Interviewer: The target is a YdhG-like domain-containing protein from Pseudomonadota.

Target sequence: MASSAAKTVAAYLAELAPERRAVVAAVRDLVKAHLPPGYVEEMSYGMIAWNIPLARYPKTYNGQPLCYAALAAQKNAYSLYLNCVYADSERERRLREAYARAGLKLDMGKSCLRFKSLDGLLSDEVGTIIASTSVEQYIAMYEASRKG

Starting nanobody: EVQLVESGGGVVQPGGSLRLSCAASGFTIDDYPMYWYRQAAGIERELIAYINIIGYTEYVDSVKGRFTISRDNSENTMYLQMNSLRAEDTGLYYCARNDNFFVLGPNPDEKFLHWGQGTLVTVSS

The predicted pose of the binder on its target:
């Protein structure tokens, strides 16, 4: 499936078939319910993104707002990017243990969770992860990653 | 073991076309953002094309409208279709996998890349 050229979240959602729209809207609501202050929702790179505005942190790697989390519908799945999980081995370990206890398969790539339905996403654990990292903490994690 | 192998380079006249391939092994090409870079003699490598895991693409202005990045998951291969080639397109072309998890968009100065070996493109009459 080709990436979206939508410039607003509303336009992005309108492009999706109703079943897929409902899933994406539900996960968007989950993110918004747990998102710490200072992150802003917008379309970035073909995805719904929650970014740090350039007014807050202007010196990013490509001159665009630094992205904390992002959500997209793909051909056969949905992807939720949660970079704060990857940068913290304890958070990643906890997430994997929670999925194992729930008897669910964790399809987690380098920086994203892939899922086929809402039932395949541990909403409480994902919400806890989203809430875990303030704008200030995330900038610190980003700056540490630049040192190698 | 992660490997990227470029091919399809060669000598072409101005206005001609070439298609470069980047065959990936040791990972699934759709799981990572991917880049094409090029390097002319005496110049640092420059990012020319980018594709993310959902198919979003960006190009530098000098190639926009002439070059198209794509991929084929059944062959685990990324492509760069180059049309309307110019003398300034001459150089060594590299594909690269982005290993920096903080980067969702293109980064022309990205340090955490896994590189291929490069394939030479020469545009001359």
């Amino acid at each position: 499936m080709a990436s979206s050229a939508a410039k607003t979240v509303a336009a992005y959602l309108a492009e999706l078939a109703p079943e897929r729209r409902a899933v994406v809207a539900a996960v968007r609501d989950l993110v918004k319910a747990h998102l710490p202050p200072g992150y802003v929702e917008e379309m970035s790179y073909g995805m719904i993104a929650w970014n740090i505005p350039l007014a807050r942190y202007p010196k990013t790697y490509n001159g665009q707002p630094l992205c904390y989390a992002a959500l997209a519908a793909q051909k056969n799945a949905y992807s939720l990017y949660l970079n704060c999980v990857y940068a913290d081995s304890e958070r990643e370990r906890r997430l994997r243990e929670a999925y194992a206890r729930a008897g669910l398969k964790l399809d987690m790539g380098k920086s994203c969770l892939r899922f086929k339905s809402l039932d395949g996403l541990l909403s409480d654990e994902v919400g806890t992860i989203i809430a875990s990292t303030s704008v200030e903490q995330y900038i610190a994690m980003y700056e540490a990653s630049r040192k190698g | 073991e992660v490997q990227l192998v470029e091919s399809g380079g060669g000598v072409v006249q101005p206005g001609g076309s070439l298609r470069l391939s980047c065959a990936a092994s040791g990972f699934t090409i759709d799981d990572y953002p991917m880049y094409w870079y090029r390097q002319a003699a005496g110049i640092e490598r420059e990012l020319i094309a980018y594709i993310n895991i959902i198919g979003y693409t960006e190009y530098v202005d000098s190639v926009k409208g002439r070059f198209t990045i794509s991929r084929d998951n059944s062959e685990n291969t990324m492509y760069l279709q180059m049309n309307s080639l110019r003398a300034e397109d001459t150089g060594l072309y590299y594909c690269a996998r982005n290993d920096n998890f903080f980067v969702l968009g293109p980064n022309p100065d990205e340090k955490f890349l896994h590189w291929g070996q490069g394939t030479l493109v020469t545009v001359s009459s």

All structures and binding changes here are computed predictions, not measurements.

What does N52K do in the binder's CDR2?

Designer: It is predicted to impair binding. N52 hydrogen-bonds to the backbone of target Y45, whereas lysine finds no stable partner. A short amide probably suits that loop better than a long, charged chain. The starting sequence remains the working design.

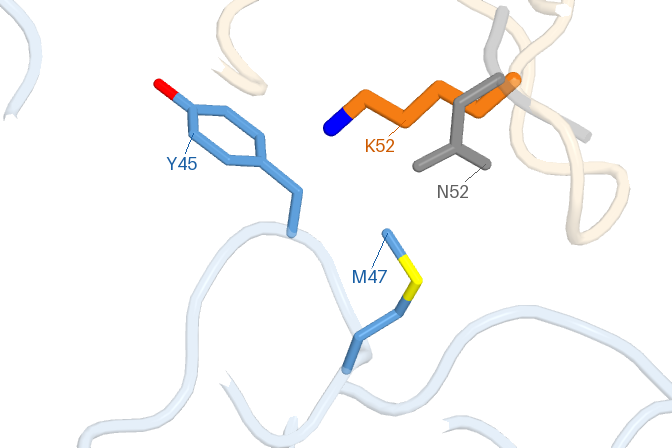
N52K beside target Y45 and M47, with the old side chain gray, the new one orange and target residues blue. Dashes in these pictures mark polar contacts in a single prediction; the text follows the consensus of the predictions, so the two can differ.

Interviewer: And Y56M, in the same loop?

Designer: Predicted binding is essentially unchanged, so Y56 stays. Tyrosine rests against target S3 and Y45, while methionine keeps only Y45. A flexible hydrophobic chain seems able to stand in for the ring.

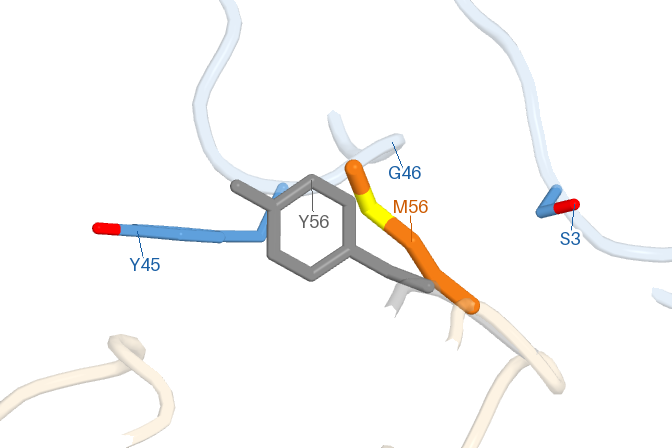
Y56M with target S3, Y45 and G46.

Interviewer: What about I53F with Y56K?

Designer: The prediction is level, and neither is kept. Binder position 53 loses its backbone hydrogen bond to target Q74, but phenylalanine reaches target M47 and Y81 as well as C112, which may compensate. Binder K56 still lies against target S3 and Y45.

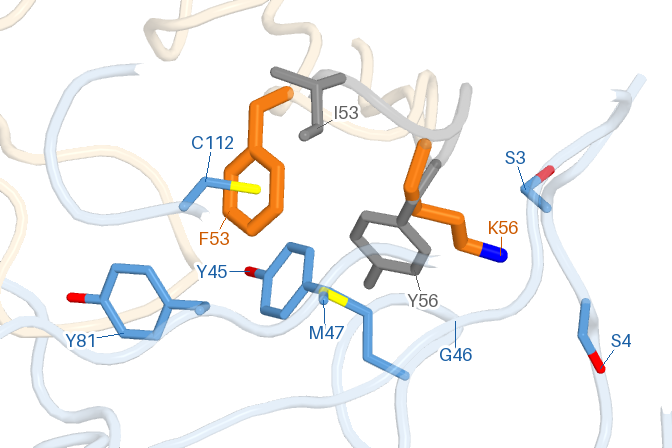
I53F and Y56K with target S3, Y45, M47, Y81 and C112.

Interviewer: How does N52T fare alongside G105E in CDR3?

Designer: That is a large predicted loss, and both are dropped. Binder N52 and G105 normally hydrogen-bond with target Y45 and Y61, respectively. This variant cannot be placed reliably on the target, so contacts cannot explain the loss or divide the blame.

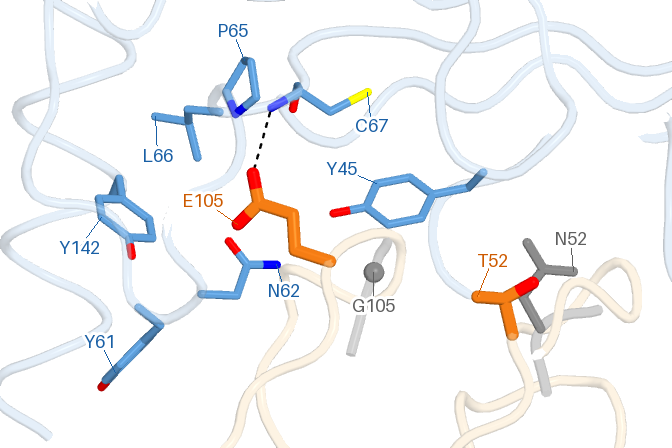
G105E and N52T with target Y45, Y61, N62 and C67.

Interviewer: What happens with F102E and L104Y, both in CDR3?

Designer: Predicted binding is about the same. Binder F102 lies against target helix residues Y138, M141, Y142 and S145, of which glutamate retains only Y142. Binder L104 nestles among target Y45, M47, C67 and Y81, whereas tyrosine just grazes Y45 and Y61. Binder F101 takes up some helix packing, but the contacts don't fully explain the tolerance. The working design stands.

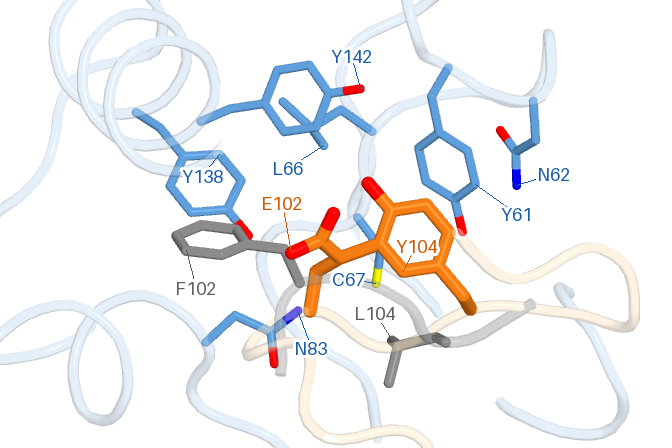
L104Y and F102E with target Y61, C67, Y138 and Y142.

Interviewer: And G55N with L104F?

Designer: No appreciable change is predicted, so neither carries forward. Binder position 55, in CDR2, only brushes target S3 either way. F104 loses leucine's backbone hydrogen bond to target Y61 but keeps its packing partners, suggesting that this hydrophobic patch accepts a ring.

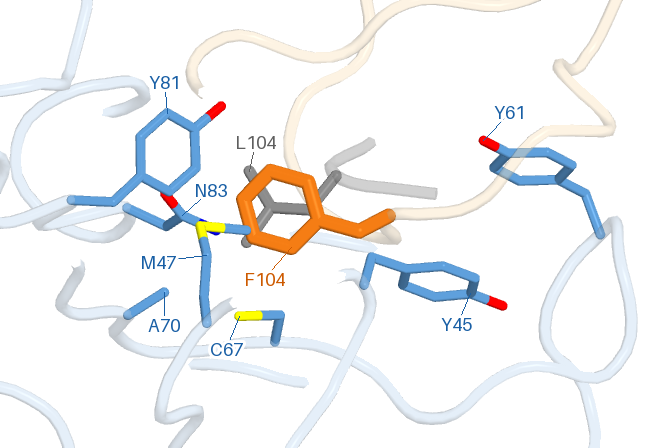
L104F among target Y45, M47, C67 and Y81.

Interviewer: What do N107R and E110P do in CDR3?

Designer: They give a predicted gain, and both enter the working design. Binder position 107 trades packing against target Y61 for packing and a backbone hydrogen bond with N62. Binder position 110 has no lasting contact before or after, although proline might stiffen the loop. Neither change can be credited alone.

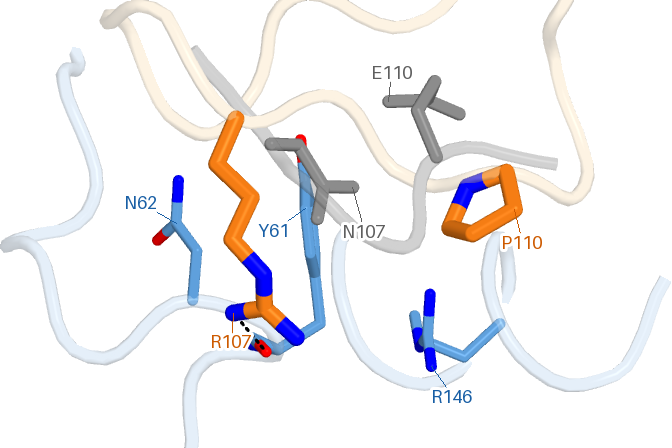
N107R and E110P with target Y61, N62 and R146.

Interviewer: How about I54V with N100D?

Designer: The pair is predicted to improve binding, and both are kept. In CDR3, N100 only skims target S145, whereas aspartate forms a salt bridge with R146 on the same helix. In CDR2, the smaller V54 keeps target G46 and M47 but releases A72 and Q74. The charge pairing is a plausible cause, though it is not isolated.

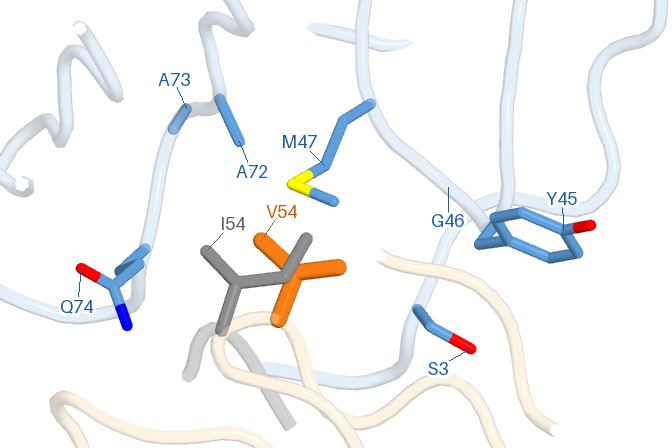
I54V with target G46, M47, A72 and Q74.

Interviewer: What if D100N is combined with V103L?

Designer: Predicted binding holds steady, and the working design stays. Binder position 100 loses its bridge to target R146, while leucine extends the packing of CDR3 position 103 from target Q64 to Y61, L66 and Y142. The two effects may cancel.

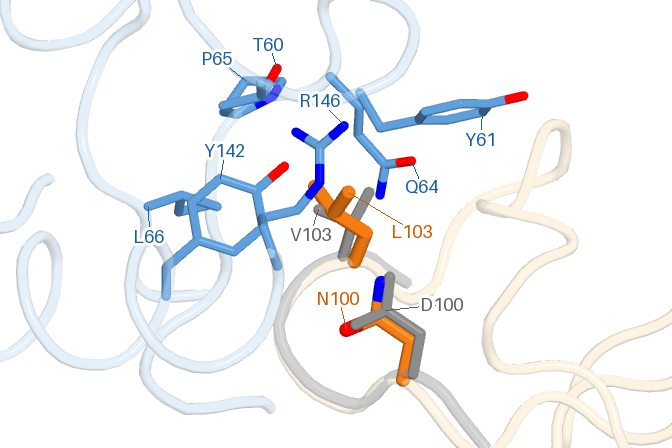
V103L and D100N with target Y61, Q64, L66, Y142 and R146.

Interviewer: And Y32T in CDR1, with D100E?

Designer: That design is predicted to bind about equally well and is not adopted. Threonine gives up tyrosine's contact with target K110 and only brushes S111. Glutamate preserves the bridge to target R146, so either acid apparently reaches it.

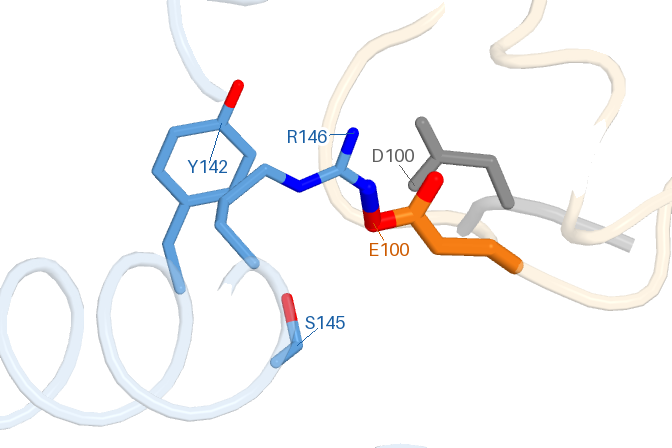
D100E beside target Y142, S145 and R146.

Interviewer: What comes of I53F with V54I?

Designer: There is no clear predicted difference, so binder I53 and V54 stay. Isoleucine at 54 regains target A72 and Q74. Phenylalanine at 53 exchanges target M47 and the backbone bond to Q74 for packing against Y81. Extra bulk here seems to rearrange contacts without net benefit.

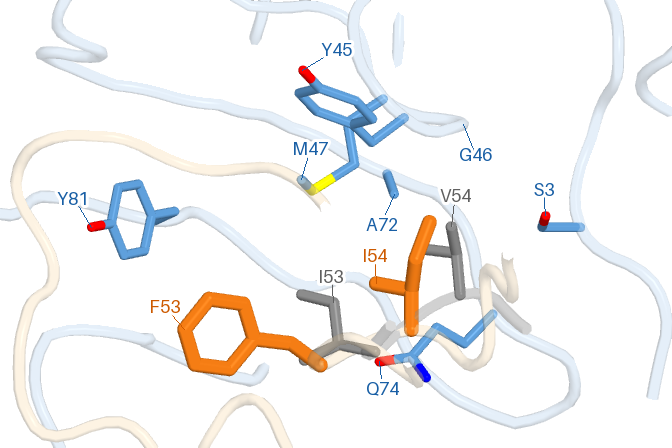
V54I and I53F with target M47, A72, Q74 and Y81.

Interviewer: What about V103I alone?

Designer: It is neutral in the prediction, and valine remains. The side chain shifts from target Q64 to Y61, apparently swapping one modest loop contact for another.

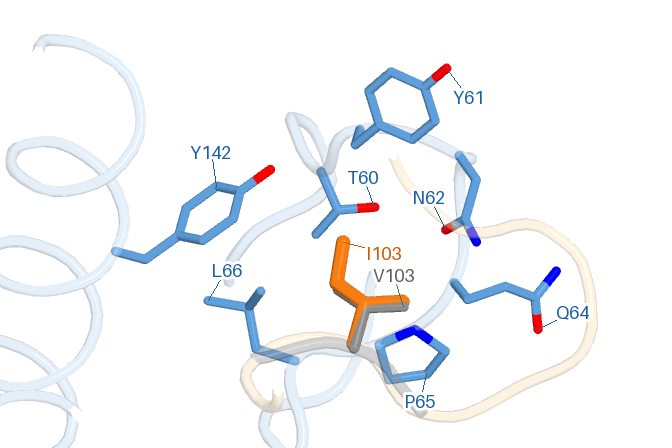
V103I with target Y61, Q64 and L66.

Interviewer: How does N52S compare?

Designer: It brings a predicted loss and is set aside. Serine hardly reaches target Y45, and asparagine's hydrogen bond to that backbone disappears. Together with N52K, this suggests that polarity is not enough: the side chain needs suitable reach and geometry.

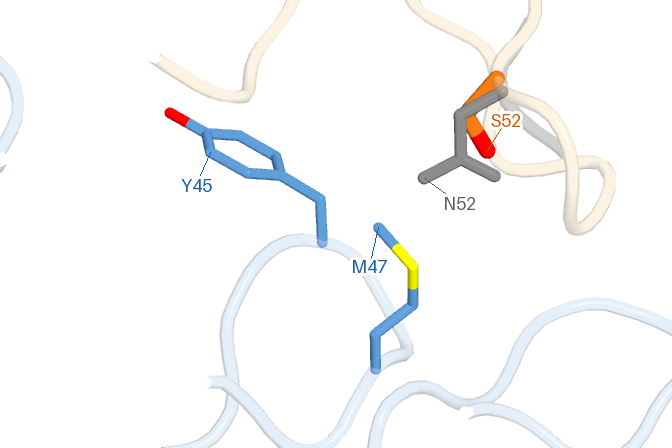
N52S beside target Y45 and M47.

Interviewer: And V103A with F112D, in CDR3?

Designer: Together they are predicted to impair binding, so neither stays. Alanine loses valine's packing against target Q64. Binder D112 replaces phenylalanine's packing against target R146 with a salt bridge, but the positive binder K111 also comes close to that arginine. Lost packing or repulsion could outweigh the new attraction.

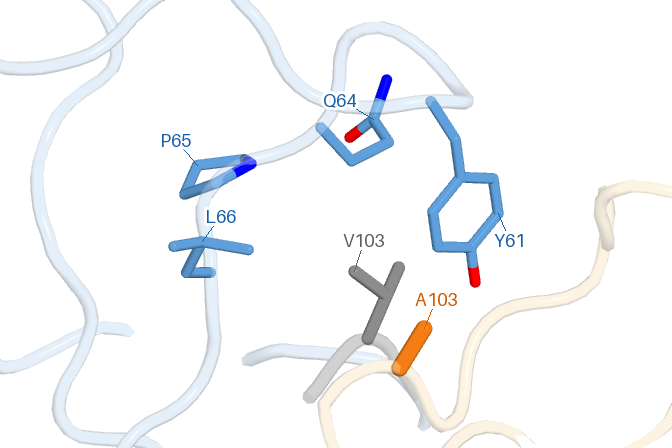
V103A with target Y61, Q64, P65 and L66.

Interviewer: What does G105L do?

Designer: The result is a predicted loss, and glycine stays. G105 makes only glancing contact with target Y45 and Q64. Leucine settles against Q64, but binder V103 loses that partner, and binder F101 loses target K110 and S111. A side chain here probably disturbs how CDR3 sits.

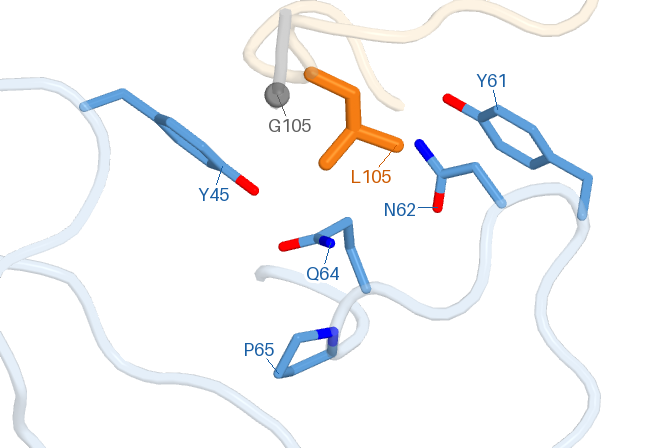
G105L with target Y45, Y61 and Q64.

Interviewer: And Y56I with G105I?

Designer: They are predicted to impair binding greatly, and the working design is unchanged. Binder position 56 loses its backbone hydrogen bond to target S3 and most of its contact with Y45. Binder I105 presses against target Y61 and Q64, while binder P110 loses Y61. Bulk at 105 may again be costly, but the shares cannot be separated.

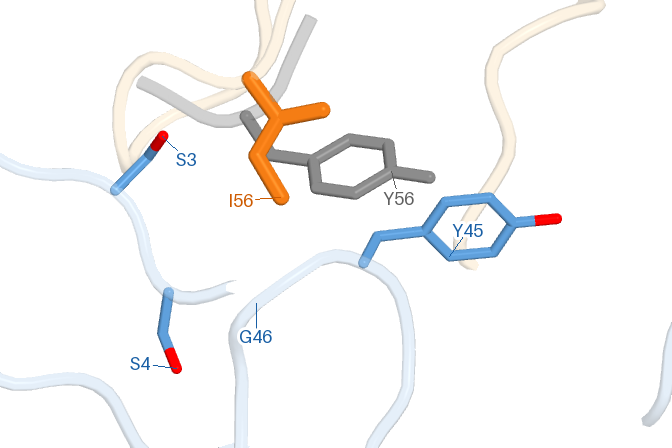
Y56I with target S3, S4, Y45 and G46.

Interviewer: What happens with R107D?

Designer: It yields a predicted gain and joins the working design. Binder R107 makes backbone hydrogen bonds to target N62 and Q64. Aspartate instead lies against target Y61 and forms a salt bridge with R146. This change comes alone, and charge complementarity is the likely reason, although other CDR3 contacts shift too.

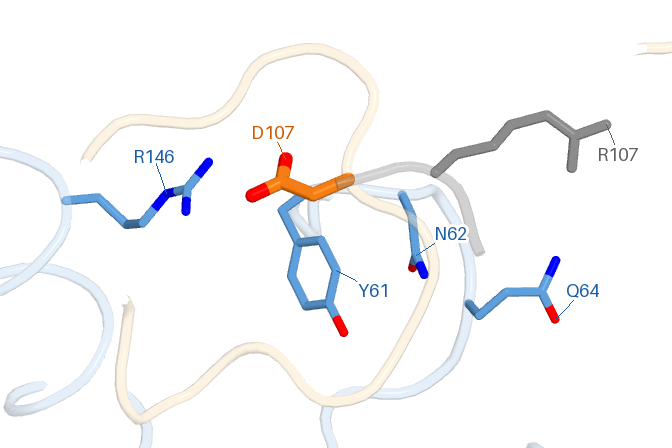
R107D with target Y61, N62, Q64 and R146.

Interviewer: Which design ranks highest overall?

Designer: The one carrying I54V, N100D, N107D and E110P relative to the start. It shows a large predicted gain over that sequence, with a confidently modelled interface.

Its sequence: EVQLVESGGGVVQPGGSLRLSCAASGFTIDDYPMYWYRQAAGIERELIAYINIVGYTEYVDSVKGRFTISRDNSENTMYLQMNSLRAEDTGLYYCARNDDFFVLGPDPDPKFLHWGQGTLVTVSS

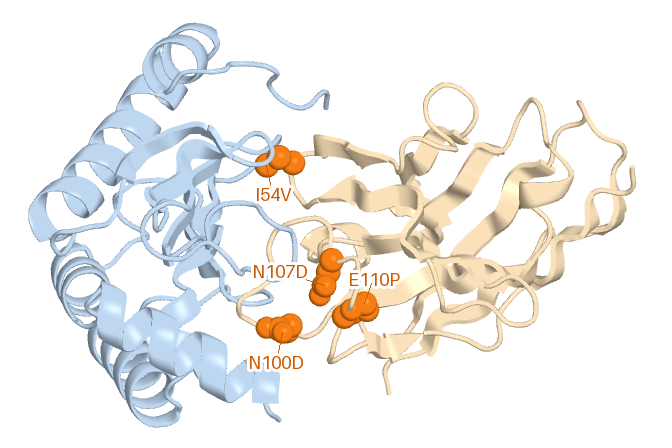
The final complex, with the target pale blue, the binder pale orange and side chains that differ from the start as orange spheres.

Interviewer: What does this target want from a binder?

Designer: The predictions favor a CDR3 that combines hydrophobic packing with acidic side chains. Binder F101 meets target Y86, F102 covers the target helix from Y138 to S145, and L104 sits among target Y45, C67 and Y81, although designs substituting 102 and 104 hold level. Binder position 103 accepts valine or isoleucine. Binder D100 and D107 both pair with target R146, with the cleaner evidence at 107.

In CDR2, the predictions favor asparagine at 52 for the backbone of target Y45, flanked by more tolerant packing positions at 53, 54 and 56. In CDR1, D31 pairs with target R114, though no variant tests it.

They disfavor lysine or serine at binder position 52 and bulky replacements for G105. Y56I, V103A and F112D also deserve caution, though each appears only in a pair. An added contact does not ensure a predicted gain when neighboring contacts are lost.